# Mutating a minibinder against barstar

Target, barstar: MKNIYVLEGKNIYDLDSFFKEFAKAVNAPNGYFGRNLMQFDDCLFGGYGLEAPCEIIWKNSNLSKEKLNSDMLREYYEEEKEWFEKNLIDEIKELRKNGQNPDKYDLTSLRGIRYSLEIIDKAKNGELSMFEEIVSEIESVTKRARLGWRINLKLE

Starting binder, 75 residues: MSLVDELADAFTELFIYGLEEGIMTDQDIRILIRRLLGKPERSPDPDVARFARIVSRRVRVYLREYRRRVRFRGR

In silico complex, binder last:
């Protein structure tokens, strides 16, 4: 029997309400299913209530889509950019401490900054929204998980 | 460069190689970090604790960027 989890899109209007609705749907221990998208991603791989294979049905998702807008996405990725900027300093310090030349490496934090700037630009132009980011996050799990850990998303 | 730093570099590179070559999934790496490094991070031996913290931090930063990169290739 395949697990089926239902999200009520009428209750979803920002990231916090999305995490709360998701936690309710999967009966998450202590009501926790992440406080940001990175923690949410961790929860999608098990240990926090969700069990795969499963199907997630997002009812009234068009109402959620209207609220989970591009400005939220821009704001989120401005914070992500800052996070990578802080880690870039640490990454360079570690290389220099070990006698290594940072210029010879394709630094992870620099790639993170570049990706964040691309998404910020698309969000400013209305080309991507927070709704699309969340959908992409959920849909990415199956290709990043062990065989048989499948998550299907249905937008209704 | 100390032995701890050399071992931390080697383990970090091993995780990155496994991930990028498709030998390990995201899920495999999170399981291995939890199983191998969770207790050692709290070790009273400062070398063991330092090793575990370095590897865990570097892989966590890498995975955060990797997850973004994998998602954006299809957009």
């Amino acid at each position: 029997m395949k697990n089926i989890y239902v999200l009520e899109g009428k209750n979803i209007y920002d990231l916090d309400s999305f995490f709360k609705e998701f936690a309710k749907a999967v009966n998450a221990p202590n009501g926790y299913f992440g406080r940001n998208l990175m923690q949410f991603d961790d929860c999608l791989f098990g240990g926090y209530g969700l069990e795969a294979p499963c199907e997630i049905i997002w009812k009234n998702s068009n109402l959620s889509k209207e609220k989970l807008n591009s400005d939220m996405l821009r704001e989120y990725y401005e914070e992500e950019k800052e996070w990578f900027e802080k880690n870039l300093i640490d990454e360079i310090k570690e290389l220099r401490k070990n006698g290594q030349n940072p210029d010879k490496y394709d630094l992870t934090s620099l790639r993170g900054i570049r990706y964040s700037l691309e998404i910020i630009d698309k969000a400013k132009n209305g080309e991507l929204s927070m709704f699309e980011e969340i959908v992409s996050e959920i849909e990415s799990v199956t290709k990043r998980a062990r065989l048989g850990w499948r998550i299907n998303l249905k937008l209704e | 460069m100390s032995l701890v730093d050399e071992l931390a570099d080697a383990f970090t590179e091993l995780f990155i190689y496994g991930l990028e070559e498709g030998i390990m999934t995201d899920q495999d790496i999170r399981i291995l970090i939890r199983r191998l490094l969770g207790k050692p991070e709290r070790s009273p031996d400062p070398d063991v604790a330092r090793f575990a913290r370095i590897v865990s931090r570097r892989v966590r930063v890498y995975l955060r960027e990797y997850r973004r990169r994998v998602r954006f290739r299809g957009r």

The site was largely helical, with acidic patches (D41/D42, E80, E94, E133/E137), a basic stretch (K143, R144, R146) and a partly aromatic surface (W83, F84, T108, R111, Y115). The binder's second helix lay against the target's D41, D42, F45 and R144–R146, while its arginine-rich third helix covered most of the rest. All structures and outcomes here were computed, and none was confirmed experimentally. Each mutant was compared with the incumbent, the best design so far.

## D26→E and R67→K

D26→E with R67→K produced looser predicted binding than the starting design. Binder D26 had held target R144 through a salt bridge and a backbone hydrogen bond, while R67 paired with target D41. Both charges were preserved, so side-chain shape may have mattered, but the mutant could not be placed reliably.

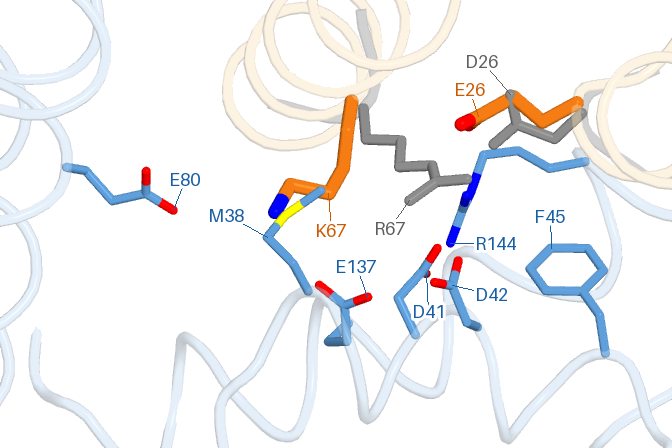
R67→K and D26→E on the earlier pose near target D41 and R144, with old side chains gray, new ones orange and target residues blue. Dashes in these pictures mark polar contacts in a single prediction; the discussion ignores those that don't recur across predictions.

## D26→N and F72→Y

Per the model, D26→N with F72→Y probably lowered affinity. Asparagine removed the charge facing target R144, and tyrosine added a polar hydroxyl to a ring that had rested on target I119. The resulting pose was uncertain.

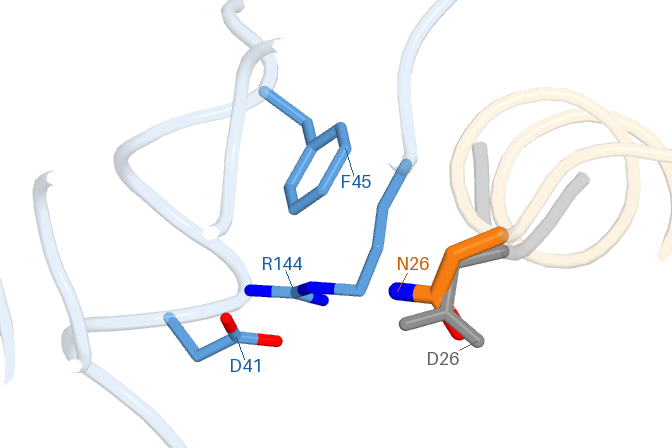
D26→N near target F45 and R144.

## T25→I and R30→K

The mutant carrying T25→I and R30→K underperformed the incumbent in prediction, with no dependable pose. T25 had touched target A145, and R30 had bridged target D41 and D42, an arrangement that may suit arginine's broad head better than lysine's single amine.

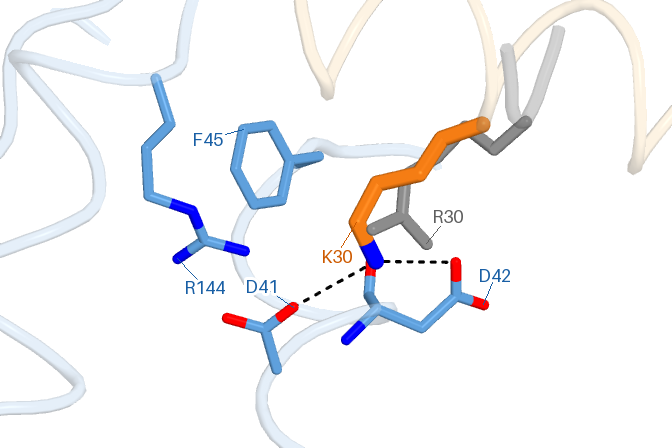
R30→K near target D41, D42 and F45.

## Y62→N and V70→A

After Y62→N and V70→A, predicted binding was reduced. Both shrank side chains that had lain against the target, at T108 and K143 respectively, though the model was too uncertain to show what was lost.

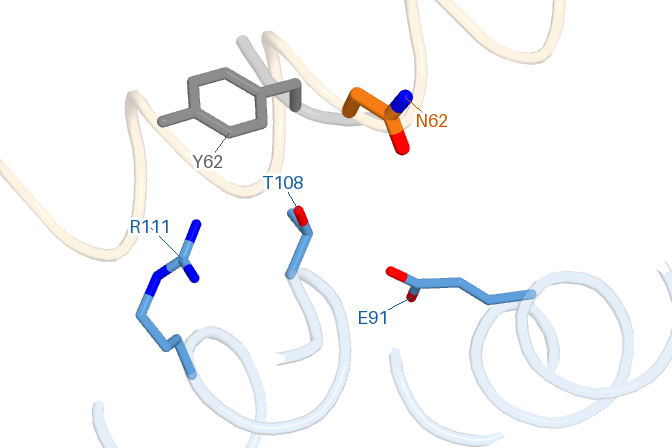
Y62→N on the earlier pose, near target T108 and R111.

## D26→L, I31→Y and R75→E

When D26→L, I31→Y and R75→E went in, predicted affinity fell and the placement became unreliable. Leucine could not form a salt bridge with target R144, and E75 put an acid where arginine had met target L128 and E132. I31 had only grazed target R146.

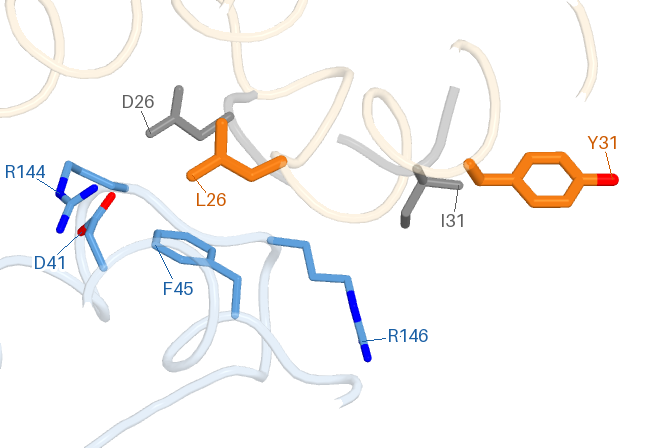
D26→L and I31→Y near target R144 and R146.

## D28→E, Y62→F and V70→M

D28→E, Y62→F and V70→M were together unfavorable for modelled binding. They lengthened the acid paired with target R146, removed a hydroxyl near target T108 and added bulk beside target K143. No trustworthy pose explained the loss.

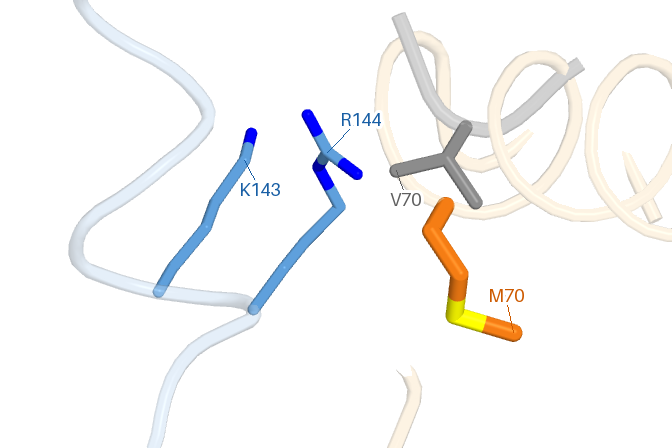
V70→M near target K143 and R144.

## D28→E and I31→V

D28→E with I31→V gave looser predicted binding and an unresolved pose. Both were conservative changes beside target R146. The shorter aspartate may have fitted better, but D28→E was never tested alone.

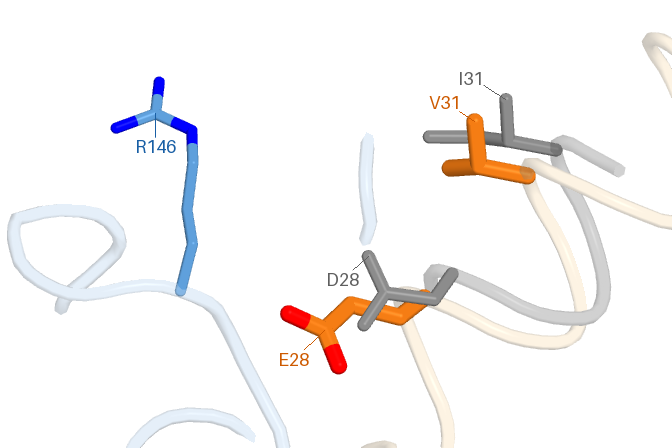
D28→E and I31→V near target R146.

## D26→S and R69→L

According to the model, D26→S with R69→L probably weakened binding. Leucine removed a positive charge near target R111 and Y115, a plausible benefit, but serine gave up the charge pairing with target R144. The binder's position was again doubtful.

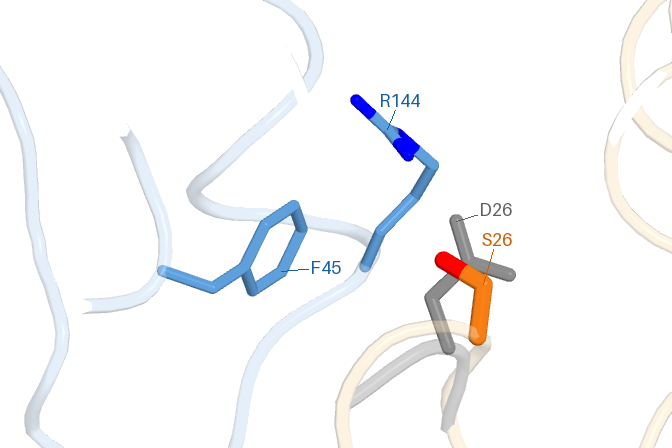
D26→S on the earlier pose, near target F45 and R144.

## E65→N and R68→K

With E65→N and R68→K, the binder was predicted to trail the incumbent. E65 had paired with target R111 amid F84, T108 and Y115, a role that short, neutral asparagine would struggle to fill. R68 had paired with target E80. No clear pose emerged.

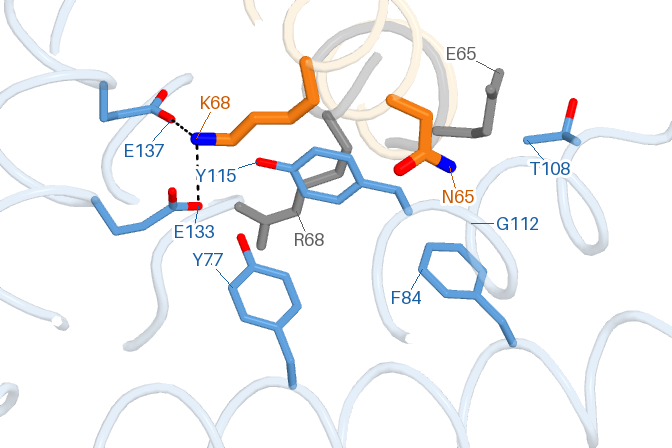
R68→K and E65→N near target Y77, F84 and Y115.

## R58→Q, E65→K and F72→L

Following R58→Q, E65→K and F72→L, computed binding declined, without a credible structure. The mutations removed the charge facing target E94, set a positive one where target R111 had met an acid, and shrank the side chain on target I119.

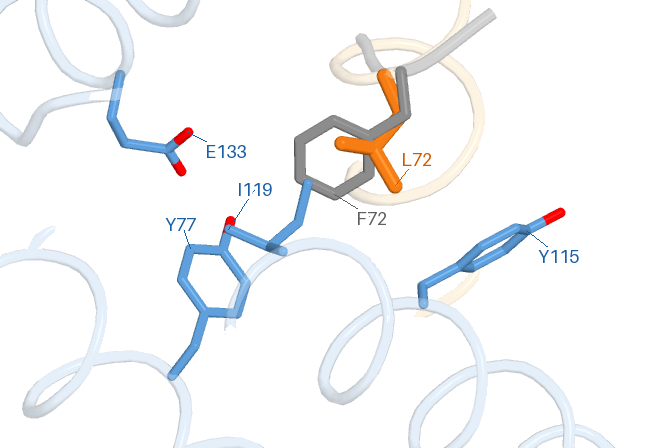
F72→L on the earlier pose, near target Y115 and I119.

## R60→H and E65→M

Once R60→H and E65→M were introduced, expected affinity dropped and the pose was indeterminate. R60 had merely brushed target W83. Methionine offered nonpolar bulk but, like asparagine and lysine at 65, no negative charge for target R111.

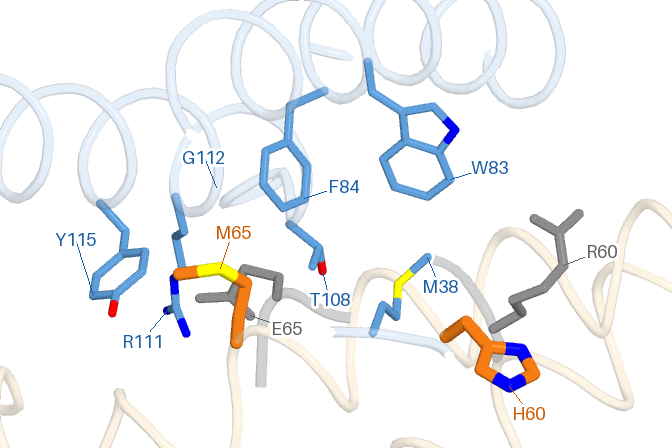
E65→M and R60→H near target W83, F84 and R111.

## R30→E and R58→H

R30→E with R58→H was predicted to be unfavorable. Glutamate would likely repel target D41 and D42, and mostly neutral histidine was a poor substitute opposite target E94. The model offered no firm placement to check this.

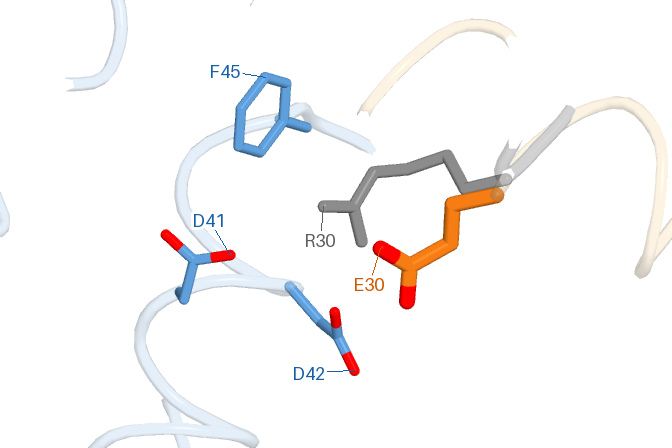
R30→E on the earlier pose, near target D41 and D42.

## D26→M and R71→P

D26→M with R71→P yielded looser predicted binding and no reliable pose, leaving the starting design as the incumbent. Methionine removed the acid facing target R144. R71 had reached target Y77, E133 and E137, and proline may also have distorted the third helix.

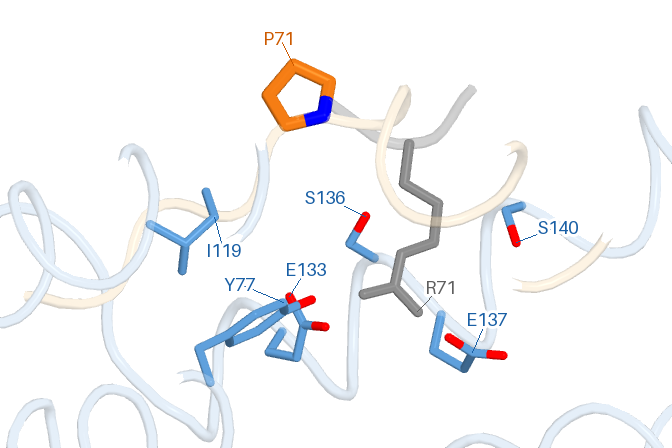
R71→P on the earlier pose, near target Y77, E133 and E137.

## V61→M and R71→E

Per the model, V61→M with R71→E probably boosted affinity by a large margin, and both were carried forward. The binder shifted on the target. V61 had touched target W83 and N87, whereas M61 lay against T108, R111, G112 and Y115, a surface plausibly suited to a long, flexible, nonpolar side chain.

E71 gave up arginine's salt bridges to target E133 and E137, instead hydrogen bonding to S136 and touching S140. Elsewhere, binder R60 paired with target D42, Q27 reached target W149, and R50 left the like-charged target K97. The gain could not be assigned to either mutation alone.

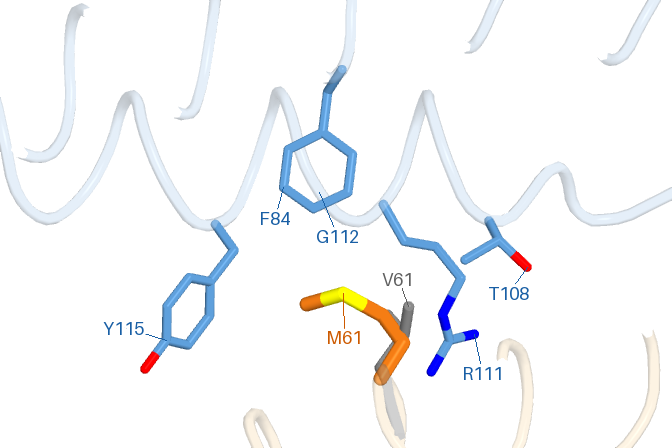
V61→M near target T108, R111, G112 and Y115, with the old binder laid onto the new pose.

## D5→R and R60→Y

With D5→R and R60→Y, the binder outperformed the incumbent in prediction and replaced it. D5 had scarcely reached target Q100. The longer, positive R5 paired with target E91, lay against Y105 and hydrogen bonded to the D106 backbone. Y60 traded a salt bridge with target D42 for a hydrogen bond and packing. Binder M1 left target Y105, while E6 gained hydrogen bonds to target Q100 and Y105, suggesting a better anchored first helix.

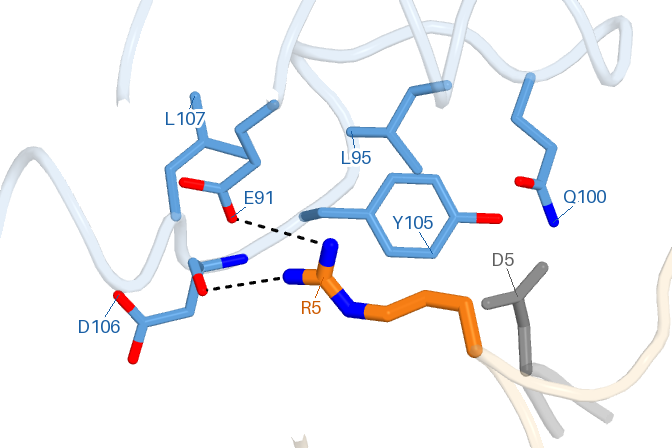
D5→R near target E91, Y105 and D106.

## D9→E and L36→V

After D9→E and L36→V, predicted binding was essentially unchanged, and neither was kept. E9 rested on target Y105, which D9 had only skimmed, but binder R5 lost its hydrogen bond to target D106, perhaps cancelling any benefit. M61's packing shifted from target F84 toward G112 and Y115. Position 36 had no lasting target contact with either residue.

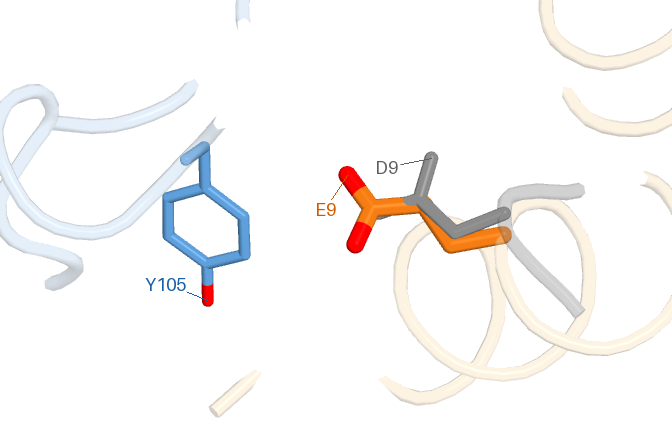
D9→E beside target Y105.

## F15→L, R34→K and Y62→H

When F15→L, R34→K and Y62→H went in, predicted affinity rose, making this the incumbent. H62 hydrogen bonded to target R111, which Y62 had by then hardly touched, and binder M61 settled against target G112 and Y115. K34 retained the salt bridge to target D42 but lost arginine's hydrogen bonds to the D42 and G46 backbone. Position 15 made no consistent target contact. The compact, polar ring at 62 may have helped, though it was not isolated.

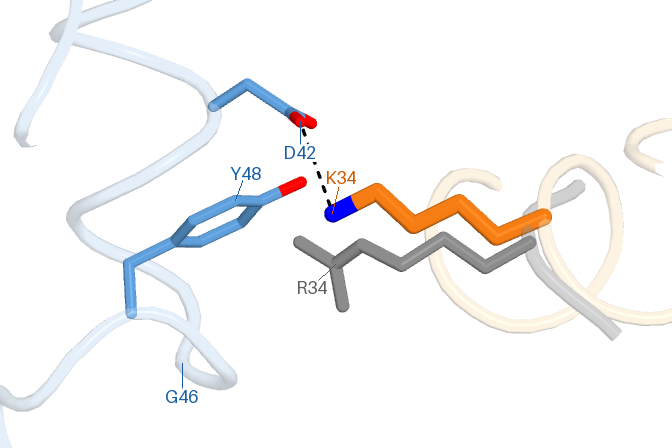
R34→K near target D42 and G46.

## R5→F and E71→L

R5→F with E71→L was unfavorable for predicted binding and was dropped. F5 lay against target E94, L95 and N98, abandoning arginine's contacts with E91, Y105 and D106, and binder E6 lost its hold on target Q100 and Y105. L71 touched target S140, which E71 now only grazed. The new packing apparently could not replace the first helix's polar network.

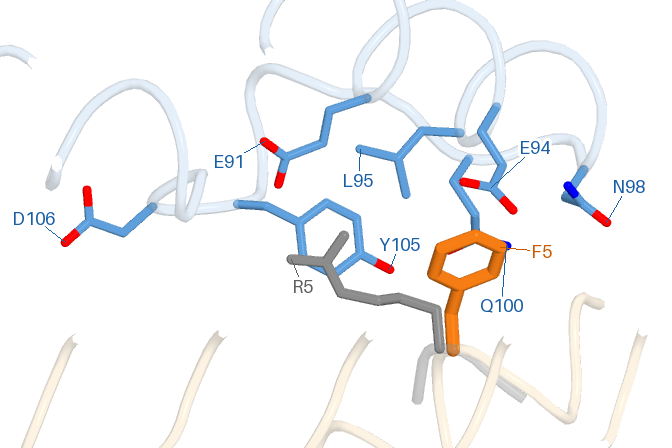
R5→F near target E91, L95, N98 and Y105.

## S2→D and D26→A

S2→D with D26→A produced looser predicted binding, so the incumbent stood. D2 touched target N98 and Q100 but lost S2's backbone hydrogen bond to Q100. A26 kept the backbone bond and packing with target R144, without the salt bridge. Binder E6 also lost its hydrogen bond to target Q100, as did Y60 to target D42, so the loss may have had several sources.

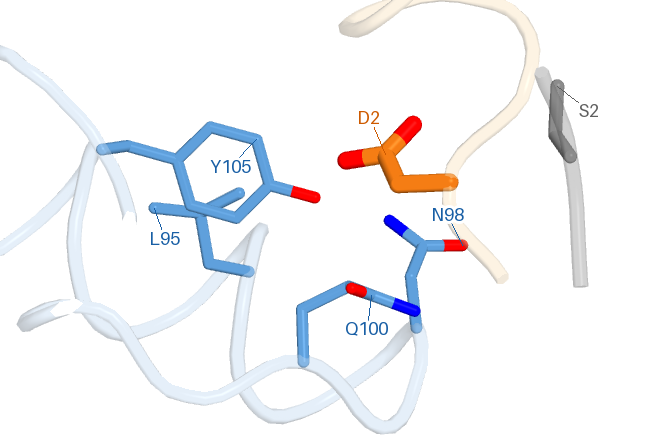
S2→D near target N98 and Q100.

## The final design and what barstar favored

The best design combined V61→M, R71→E, D5→R, R60→Y, F15→L, R34→K and Y62→H. It was predicted to bind far better than the start, with a confidently modelled interface.

Final binder: MSLVRELADAFTELLIYGLEEGIMTDQDIRILIKRLLGKPERSPDPDVARFARIVSRRVYMHLREYRRRVEFRGR

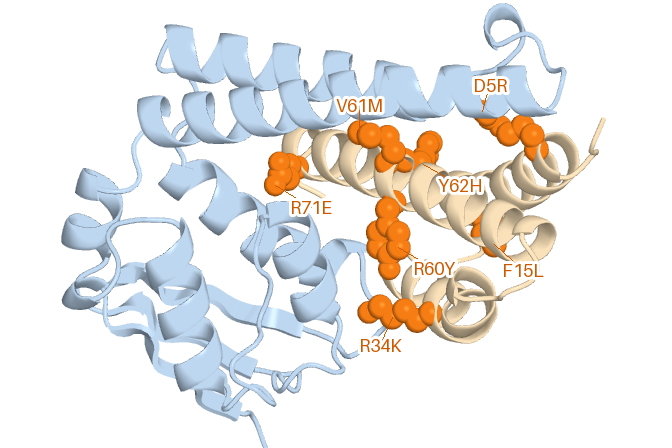
The final complex, with the target pale blue, the binder pale orange and side chains differing from the start as orange spheres.

The predictions favored aspartates at binder 26 and 28 facing target R144 and R146, with Q27 hydrogen bonding to the nearby target backbone. The target's D41/D42 patch suited the positive R30 and K34, with Y60 as a hydrogen bond partner. On the first helix, the models favored a long positive side chain at 5 for target E91, and the polar E6 for target Q100 and Y105.

Along the third helix, they favored flexible, nonpolar M61 on the target's T108–Y115 surface, with H62 and the acidic E65 engaging target R111. Binder arginines served the target's acids: R50 and R53 at E94, R58 at D106, R64 at E80, and R67 and R68 around E133/E137.

The predictions argued against replacing binder D26, R30 or E65, even conservatively where that was tried, and against phenylalanine at 5 or proline at 71. Every mutation had companions, so these preferences remained inferences from combinations.